User: The site I'm looking at has a glycine, with no side chain to cover it, set among the leucines of a helix. It belongs to a response regulator transcription factor from an Anaerolineales bacterium, and the design is a 64-residue minibinder.

Target sequence: MVTKTRETPIRVLLVDDHVSLRQGLTILLNQQPQIDIVAQASNGMEALEKAAALKPDVVLLDLMLPDMEPTALCFQLRQVSHKSKILVFSGIDDGEKVYTAVDAGIDGYAVKSMNTADLTNAISQVASGQSYLHPTITRLILHRAASDHKPAALLATAPPRLTERQLEVLLLMASTSTNGEIAERLTVSEETVRTHVKNILRKLNVSNRTQAVLEAVRLGIITV

Starting binder: GEEERKRKRRIYLEAKLRKSYHDLEYLKKALRDSSDGFERKMLKRFINELKETIESLKRQIAAL

A model of the two together, with the target as the first chain:
């Protein structure tokens, strides 16, 4: 479904220290009319500089950079371009690295084995406010979150205080619904949904929708 | 009119085709210079996808 507000290509900053792959991806992604690679970066510091200057819609990010840990880079990207979505584009590795990256606040995780059409779709979903997790990653991450549970007794007196409406929104977020789809289903404005999502993130002490779903699984608010 | 739209479309497609051939040569050179197995696999996939784009552009130009 095309939103009524998408009139220009999605502006993407591509971050990968592998020159030939980075340039090959740029070539292929720029064939897609909905994508504009506005800059490239070969390391974390360059990525921060260009994100601050260009404010891209999506940062397509390889986790294996020479100068910066992925968690630190994600937090700093939020500081310099808080509206940019972070989509990791990496190989399937061990689950701890993947889980840590998602927990650190990325908006999606794509794999390098994807063809360009599927990657373009992943970029578009993340840019629109949806979460994207490649299917091979989704089960691993949710299973890891479930085993990283937070017992009710150790949460002191109670889990976070979500209102009934916030819980409804959270459940729809877990089903990967867009804010527009949530708004339609609940018969409210998209602005109202955005306010609910913002309040959910604050109450769960997380930075984005993917983290909110993972934390909800950890707390036992939703099950996988 | 219609003839002007076809002329502008042809100019655009032909420019895109020329750029695609240039990009293909870059990727082929990168593949020849690569010794890393993962990189080579990715470059081969990129080359194949670009070849498909080139064939699609040729068909679009021929249909004008």
């Amino acid at each position: 479904m095309v939103t009524k507000t998408r009139e220009t290509p999605i502006r993407v900053l591509l971050v990968d220290d592998h020159v030939s792959l980075r340039q090959g991806l740029t070539i292929l992604l720029n064939q897609q009319p909905q994508i504009d690679i506005v800059a490239q970066a070969s390391n974390g510091m360059e990525a921060l500089e260009k994100a601050a200057a260009l404010k891209p819609d999506v940062v397509l990010l390889d986790l294996m950079l020479p100068d910066m840990e992925p968690t630190a880079l994600c937090f700093q990207l939020r500081q310099v371009s808080h509206k940019s979505k972070i989509l990791v584009f990496s190989g399937i590795d061990d689950g701890e690295k993947v889980y840590t990256a998602v927990d650190a606040g990325i908006d999606g995780y794509a794999v390098k084995s994807m063809n360009t059409a599927d990657l373009t779709n992943a970029i578009s979903q993340v840019a629109s406010g949806q979460s994207y997790l490649h299917p091979t990653i989704t089960r691993l991450i949710l299973h890891r979150a479930a085993s990283d549970h937070k017992p009710a007794a150790l949460l002191a007196t109670a889990p976070p205080r979500l209102t009934e409406r916030q819980l409804e929104v959270l459940l729809l977020m877990a089903s990967t619904s867009t804010n527009g789809e949530i708004a339609e289903r609940l018969t409210v404005s998209e602005e109202t949904v955005r306010t609910h999502v913002k309040n959910i993130l604050r109450k769960l002490n997380v930075s984005n929708r993917t983290q909110a779903v993972l934390e909800a699984v950890r707390l036992g608010i939703i099950t996988v | 009119g219609e003839e002007e739209r076809k002329r502008k479309r042809r100019i655009y497609l032909e420019a895109k085709l020329r750029k695609s051939y240039h990009d293909l040569e870059y990727l082929k050179k990168a593949l020849r210079d690569s010794s890393d197995g993962f990189e080579r696999k990715m470059l081969k996939r990129f080359i194949n996808e670009l070849k498909e784009t080139i064939e699609s552009l040729k068909r679009q130009i021929a249909a004008l």

How do the two meet?

Reply: That glycine is the target's Gly24, in a helical stretch running from Val19 to Gln31, near His18 and a loop from Lys112 to Asn115. The binder lays two helices against this surface. All structures and binding effects here are computed, and none is measured.

User: What happens with Y26Q? The binder's Tyr26, on its first helix, rests against the target's Gln23.

Reply: This candidate is predicted to bind more weakly, so the starting sequence remains the working design. No reliable pose emerges. Glutamine probably cannot replace the broad surface of the ring.

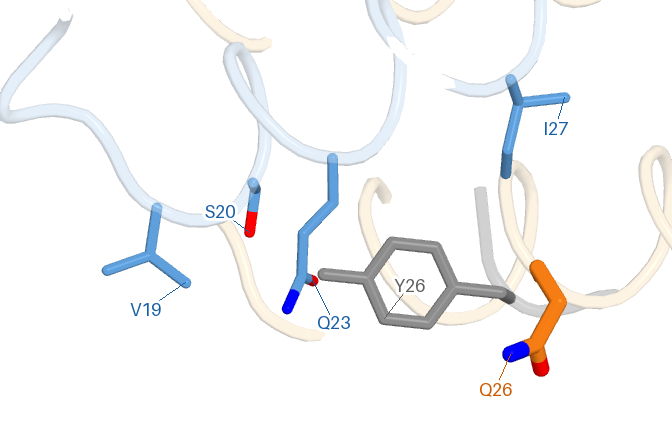
Y26Q near the target's Val19, Ser20, Gln23 and Ile27, with the old side chain gray, the new one orange and target residues blue. Each close-up shows one of several predicted models, with close polar atoms joined by dashes; only those that persist from model to model count as bonds in the text.

User: And A30S/F46Y? Ala30 grazes the target's Ser20, while Phe46, on the second helix, covers its Leu21, Gly24, Leu25 and Leu28.

Reply: The pair is predicted to bind more tightly and enters the working design. Ser30 still only grazes the target's Ser20, and Tyr46 covers the same patch, where glycine plausibly leaves room for a ring. Each mutation adds a hydroxyl, but neither can be credited alone.

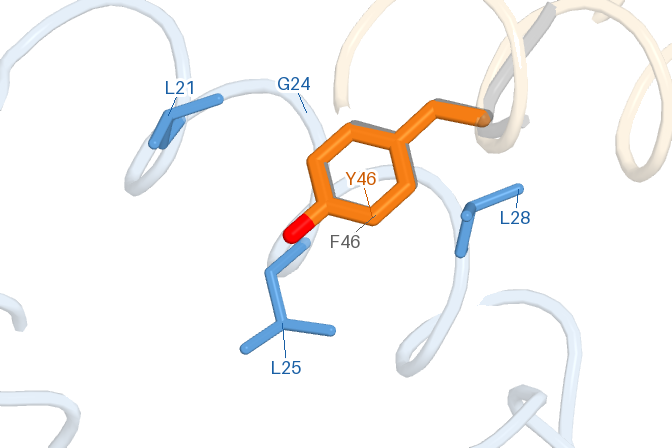
F46Y with the target's Leu21, Gly24, Leu25 and Leu28.

User: Further along the second helix, Thr53 leans on the target's Gln31. What does T53V do?

Reply: Tighter binding is predicted, and Val53 is kept. It leans on Gln31 too. Valine has threonine's shape with a methyl in place of the hydroxyl, so it may spare the cost of partly burying a polar group.

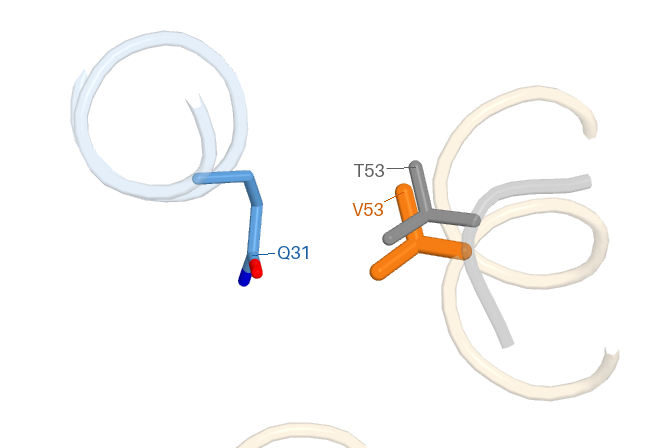
T53V beside the target's Gln31.

User: What about Y46R, replacing the ring over the target's Gly24 and its neighboring leucines?

Reply: It is predicted to bind more weakly, and Tyr46 stays. The binder adopts a different pose, with Arg46 against the target's Ser20 and Gln23. A charged side chain likely suits the greasy patch less well than either aromatic residue.

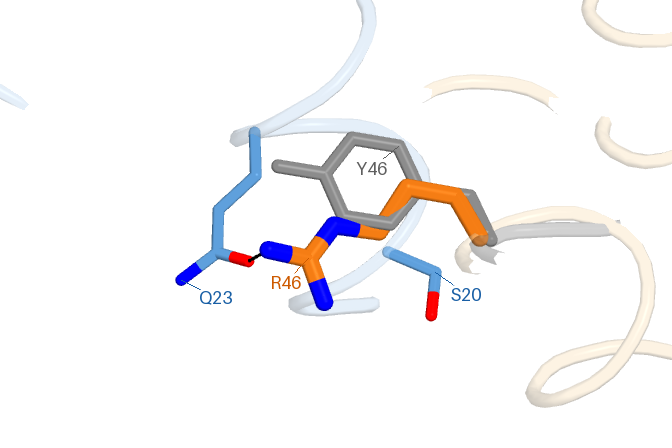
Y46R with the target's Ser20 and Gln23, the old binder laid onto the new pose.

User: The binder's own Ser20, on the first helix, just brushes the target's Gln31. How does S20N fare?

Reply: The candidate is predicted to bind more tightly and becomes the working design. Asn20 hydrogen-bonds to Gln31, presumably because its amide reaches further than serine's hydroxyl.

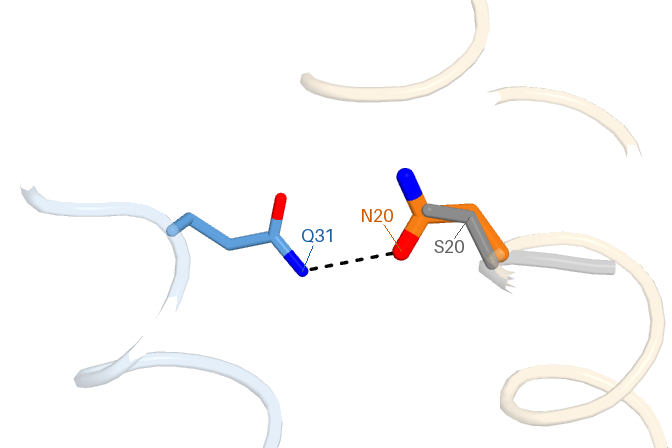
S20N beside the target's Gln31.

User: Val53 sits against that same glutamine. What comes of V53Q?

Reply: Predicted binding is much weaker, so valine is retained. Gln53 hardly meets the target's Gln31. Taken with the threonine result, this suggests the position favors compact, nonpolar packing, even beside a polar partner.

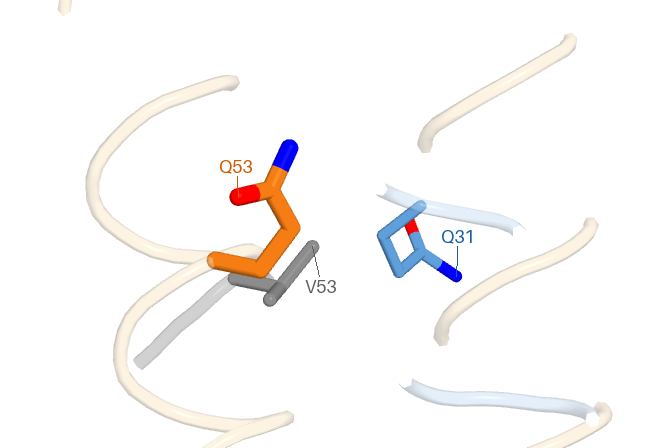
V53Q beside the target's Gln31.

User: How about K16F/L27I, both on the first helix? Lys16 skims the target's Gln31, and the binder's Leu27 packs against the target's Ile27.

Reply: Together they are predicted to bind far more weakly, and both are dropped. The model finds no dependable pose. Isoleucine branches close to the backbone and may fit poorly, or phenylalanine may be the problem; the pair cannot separate these explanations.

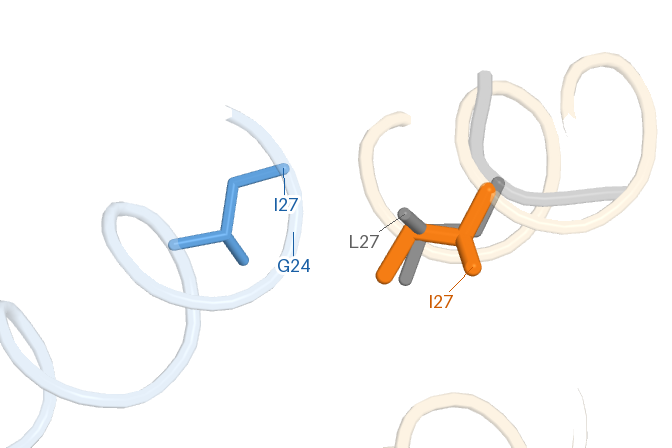
L27I with the target's Gly24 and Ile27.

User: In the working design, Ser30 now hydrogen-bonds to the target's Ser20, and Leu43 lies against its Ser20 and Leu21. What of S30F/L43D?

Reply: This combination is expected to bind much more weakly and is discarded. Its placement on the target is uncertain. Phenylalanine cannot make serine's hydrogen bond and may crowd the spot, while aspartate would put a charge beside a leucine. Either could be responsible.

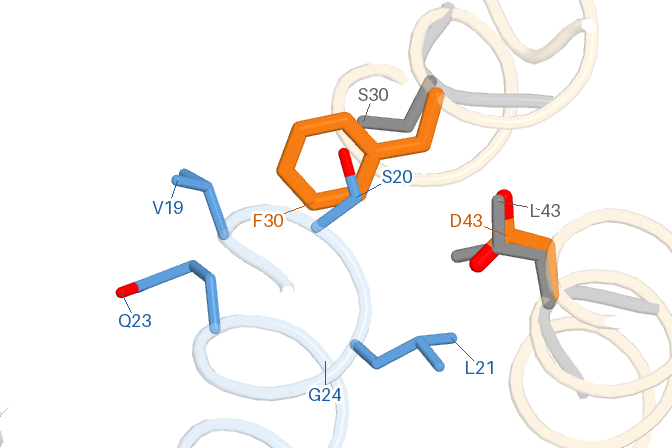
S30F/L43D laid onto the earlier design's pose, with the target's Val19, Ser20, Leu21, Gln23 and Gly24.

User: Glu49, on the second helix, touches the target's Leu28 and Asn115 and hydrogen-bonds to both the backbone and side chain of Thr116. What does E49T give?

Reply: Weaker predicted binding, so Glu49 remains. Thr49 keeps only the contact with Leu28. It seems too short to reach Thr116, where glutamate's carboxylate accepts hydrogen bonds.

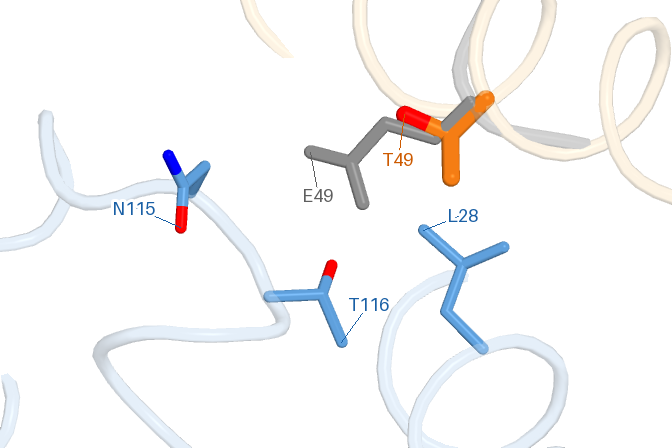
E49T with the target's Leu28, Asn115 and Thr116.

User: Near the start of that helix, Glu39 currently rests on the target's Leu21. And E39Y?

Reply: That candidate is predicted to bind more weakly and is set aside. Tyr39 touches both His18 and Leu21 on the target, but the binder's Leu27 loses its contact with the target's Ile27. The ring may shift the binder slightly, and losing the negative charge may also matter.

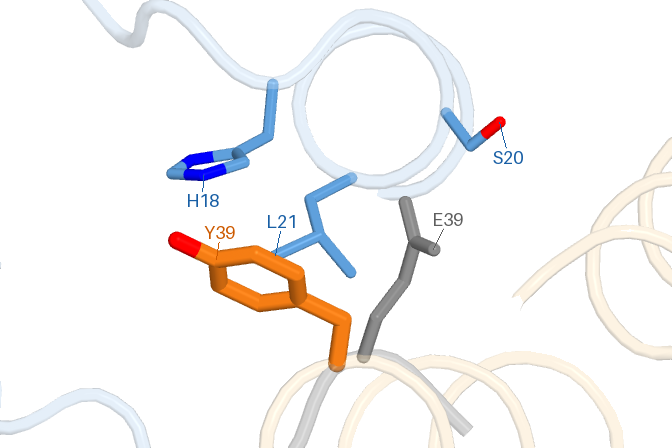
E39Y with the target's His18, Ser20 and Leu21.

User: Arg45 hydrogen-bonds to the target's loop backbone at Lys112 and Met114. What is the effect of R45H?

Reply: The prediction is for much weaker binding, and arginine stays. His45 holds the bond to Met114 and touches Asn115, but lets go of Lys112. Arginine's length and multiple donor groups probably let it bridge backbone carbonyls that histidine cannot span.

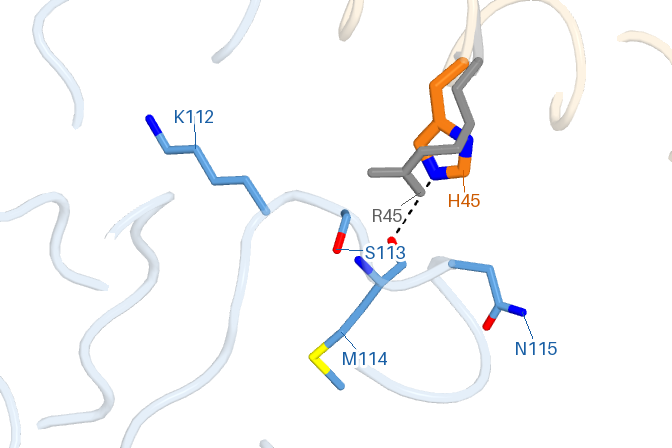
R45H with the target's Lys112, Ser113, Met114 and Asn115.

User: What about S30D alone, at the binder serine that hydrogen-bonds to the target's Ser20?

Reply: It is predicted to bind far more weakly, with no trustworthy pose, so Ser30 is kept. Alanine and serine both fit here, which suggests a snug spot that suits small, uncharged residues.

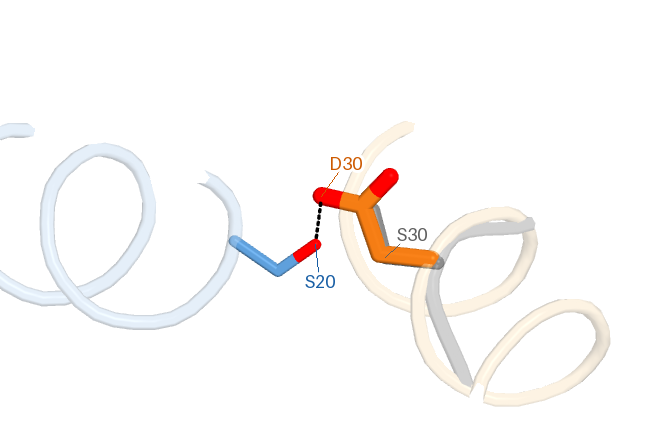
S30D beside the target's Ser20.

User: Phe38 and Met42, a turn apart on the second helix, both press on the target's Leu21 and Lys112. How does F38L/M42F do?

Reply: Binding is predicted to weaken sharply, and neither mutation is adopted. Phe42 keeps methionine's partners, but Leu38 has no lasting contact with the target. Moving the ring along the helix apparently fails to compensate, though each mutation's share is unknown.

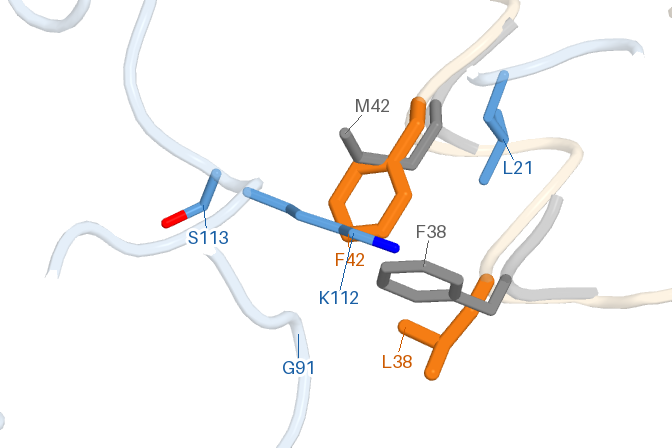
F38L/M42F with the target's Leu21, Gly91, Lys112 and Ser113.

User: And E39K, reversing the charge of the glutamate beside the target's Leu21?

Reply: The candidate is predicted to bind more weakly, leaving Glu39 in place. Lys39 still touches Leu21, so the contacts don't explain it. Since tyrosine also loses, an acidic residue may be preferred near the target's His18 and Lys112.

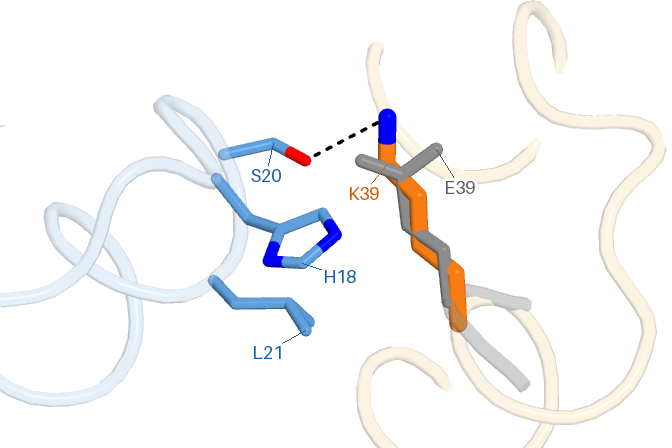
E39K with the target's His18, Ser20 and Leu21.

User: What does F38Q do by itself to the ring lying on the target's Leu21 and Lys112?

Reply: It is predicted to bind much more weakly, so Phe38 stays. Like leucine, glutamine makes no sustained contact here. The large ring is probably needed to reach Leu21 and the hydrocarbon stem of Lys112.

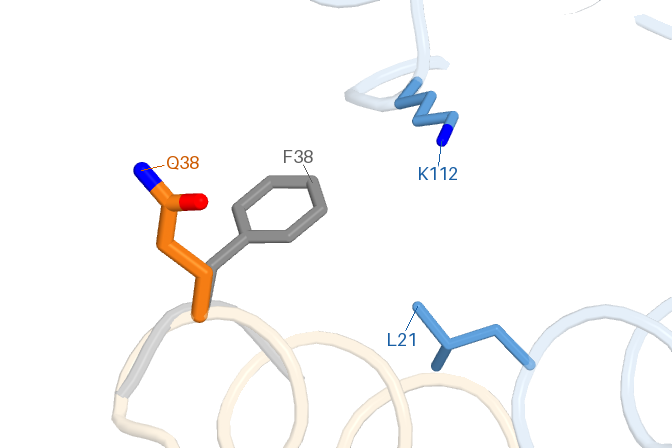
F38Q with the target's Leu21 and Lys112.

User: On the first helix, Asp23 sits against the target's Ile27. What happens with D23N?

Reply: This candidate is predicted to bind far more tightly, and Asn23 joins the working design. The contact with Ile27 is unchanged. Asparagine is nearly the same size but neutral, so it likely costs less to shield from water against a hydrophobic side chain.

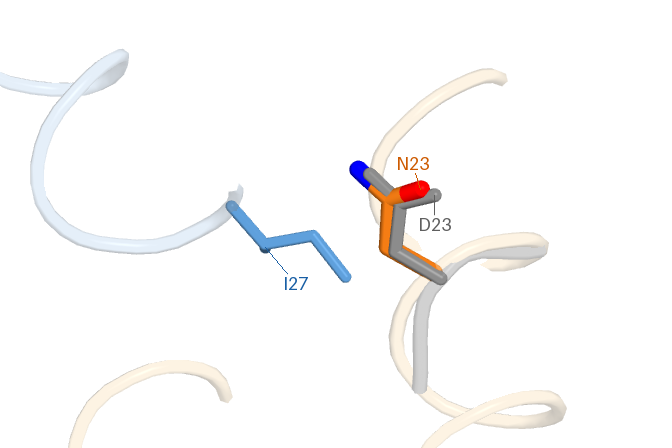
D23N beside the target's Ile27.

User: And K16R/L27V? Lys16 has only a glancing contact with the target's Gln31, and the binder's Leu27 lies on the target's Ile27.

Reply: Much weaker binding is predicted, and the working design is unchanged. Arg16 gains a hydrogen bond to Gln31, but Val27 scarcely reaches the target's Ile27. Lost packing may outweigh the new bond, although both candidates that replace Leu27 also replace Lys16, so the cause stays open.

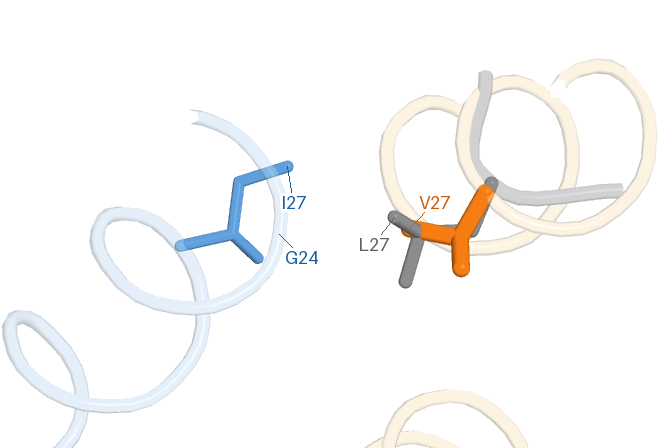
L27V with the target's Gly24 and Ile27.

User: Which design comes out best, and what does this target want from a binder?

Reply: The best carries S20N/D23N/A30S/F46Y/T53V. It is predicted to bind far more tightly than the start, with a confidently modelled interface.

Final binder: GEEERKRKRRIYLEAKLRKNYHNLEYLKKSLRDSSDGFERKMLKRYINELKEVIESLKRQIAAL

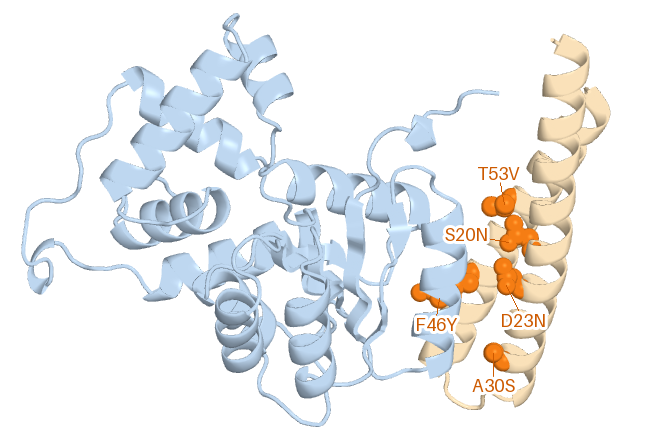
The whole final complex, with the target pale blue, the binder pale orange and side chains that differ from the start as orange spheres.

The predictions favor a hydrophobic center. An aromatic ring at binder position 46 covers the target's Gly24 and surrounding leucines, and Phe38 lies on its Leu21 and Lys112. The binder's Leu27, Met42, Leu43 and Leu50 complete the packing, though none is tested alone.

Around that center, they favor long polar side chains that reach their partners: Arg45 for the target's loop backbone, Glu49 for its Thr116, and Glu39 near its His18. The target's Gln31 is best served by an amide at binder position 20 and a compact nonpolar residue at 53. On the first helix, the preference is for neutral asparagine at 23, tyrosine at 26, and something small and uncharged at 30.

They disfavor charge at binder positions 23, 30 and 46, losing the rings at 26 and 38, and shortening the side chains at 45 and 49. An added contact is not enough if packing elsewhere is lost.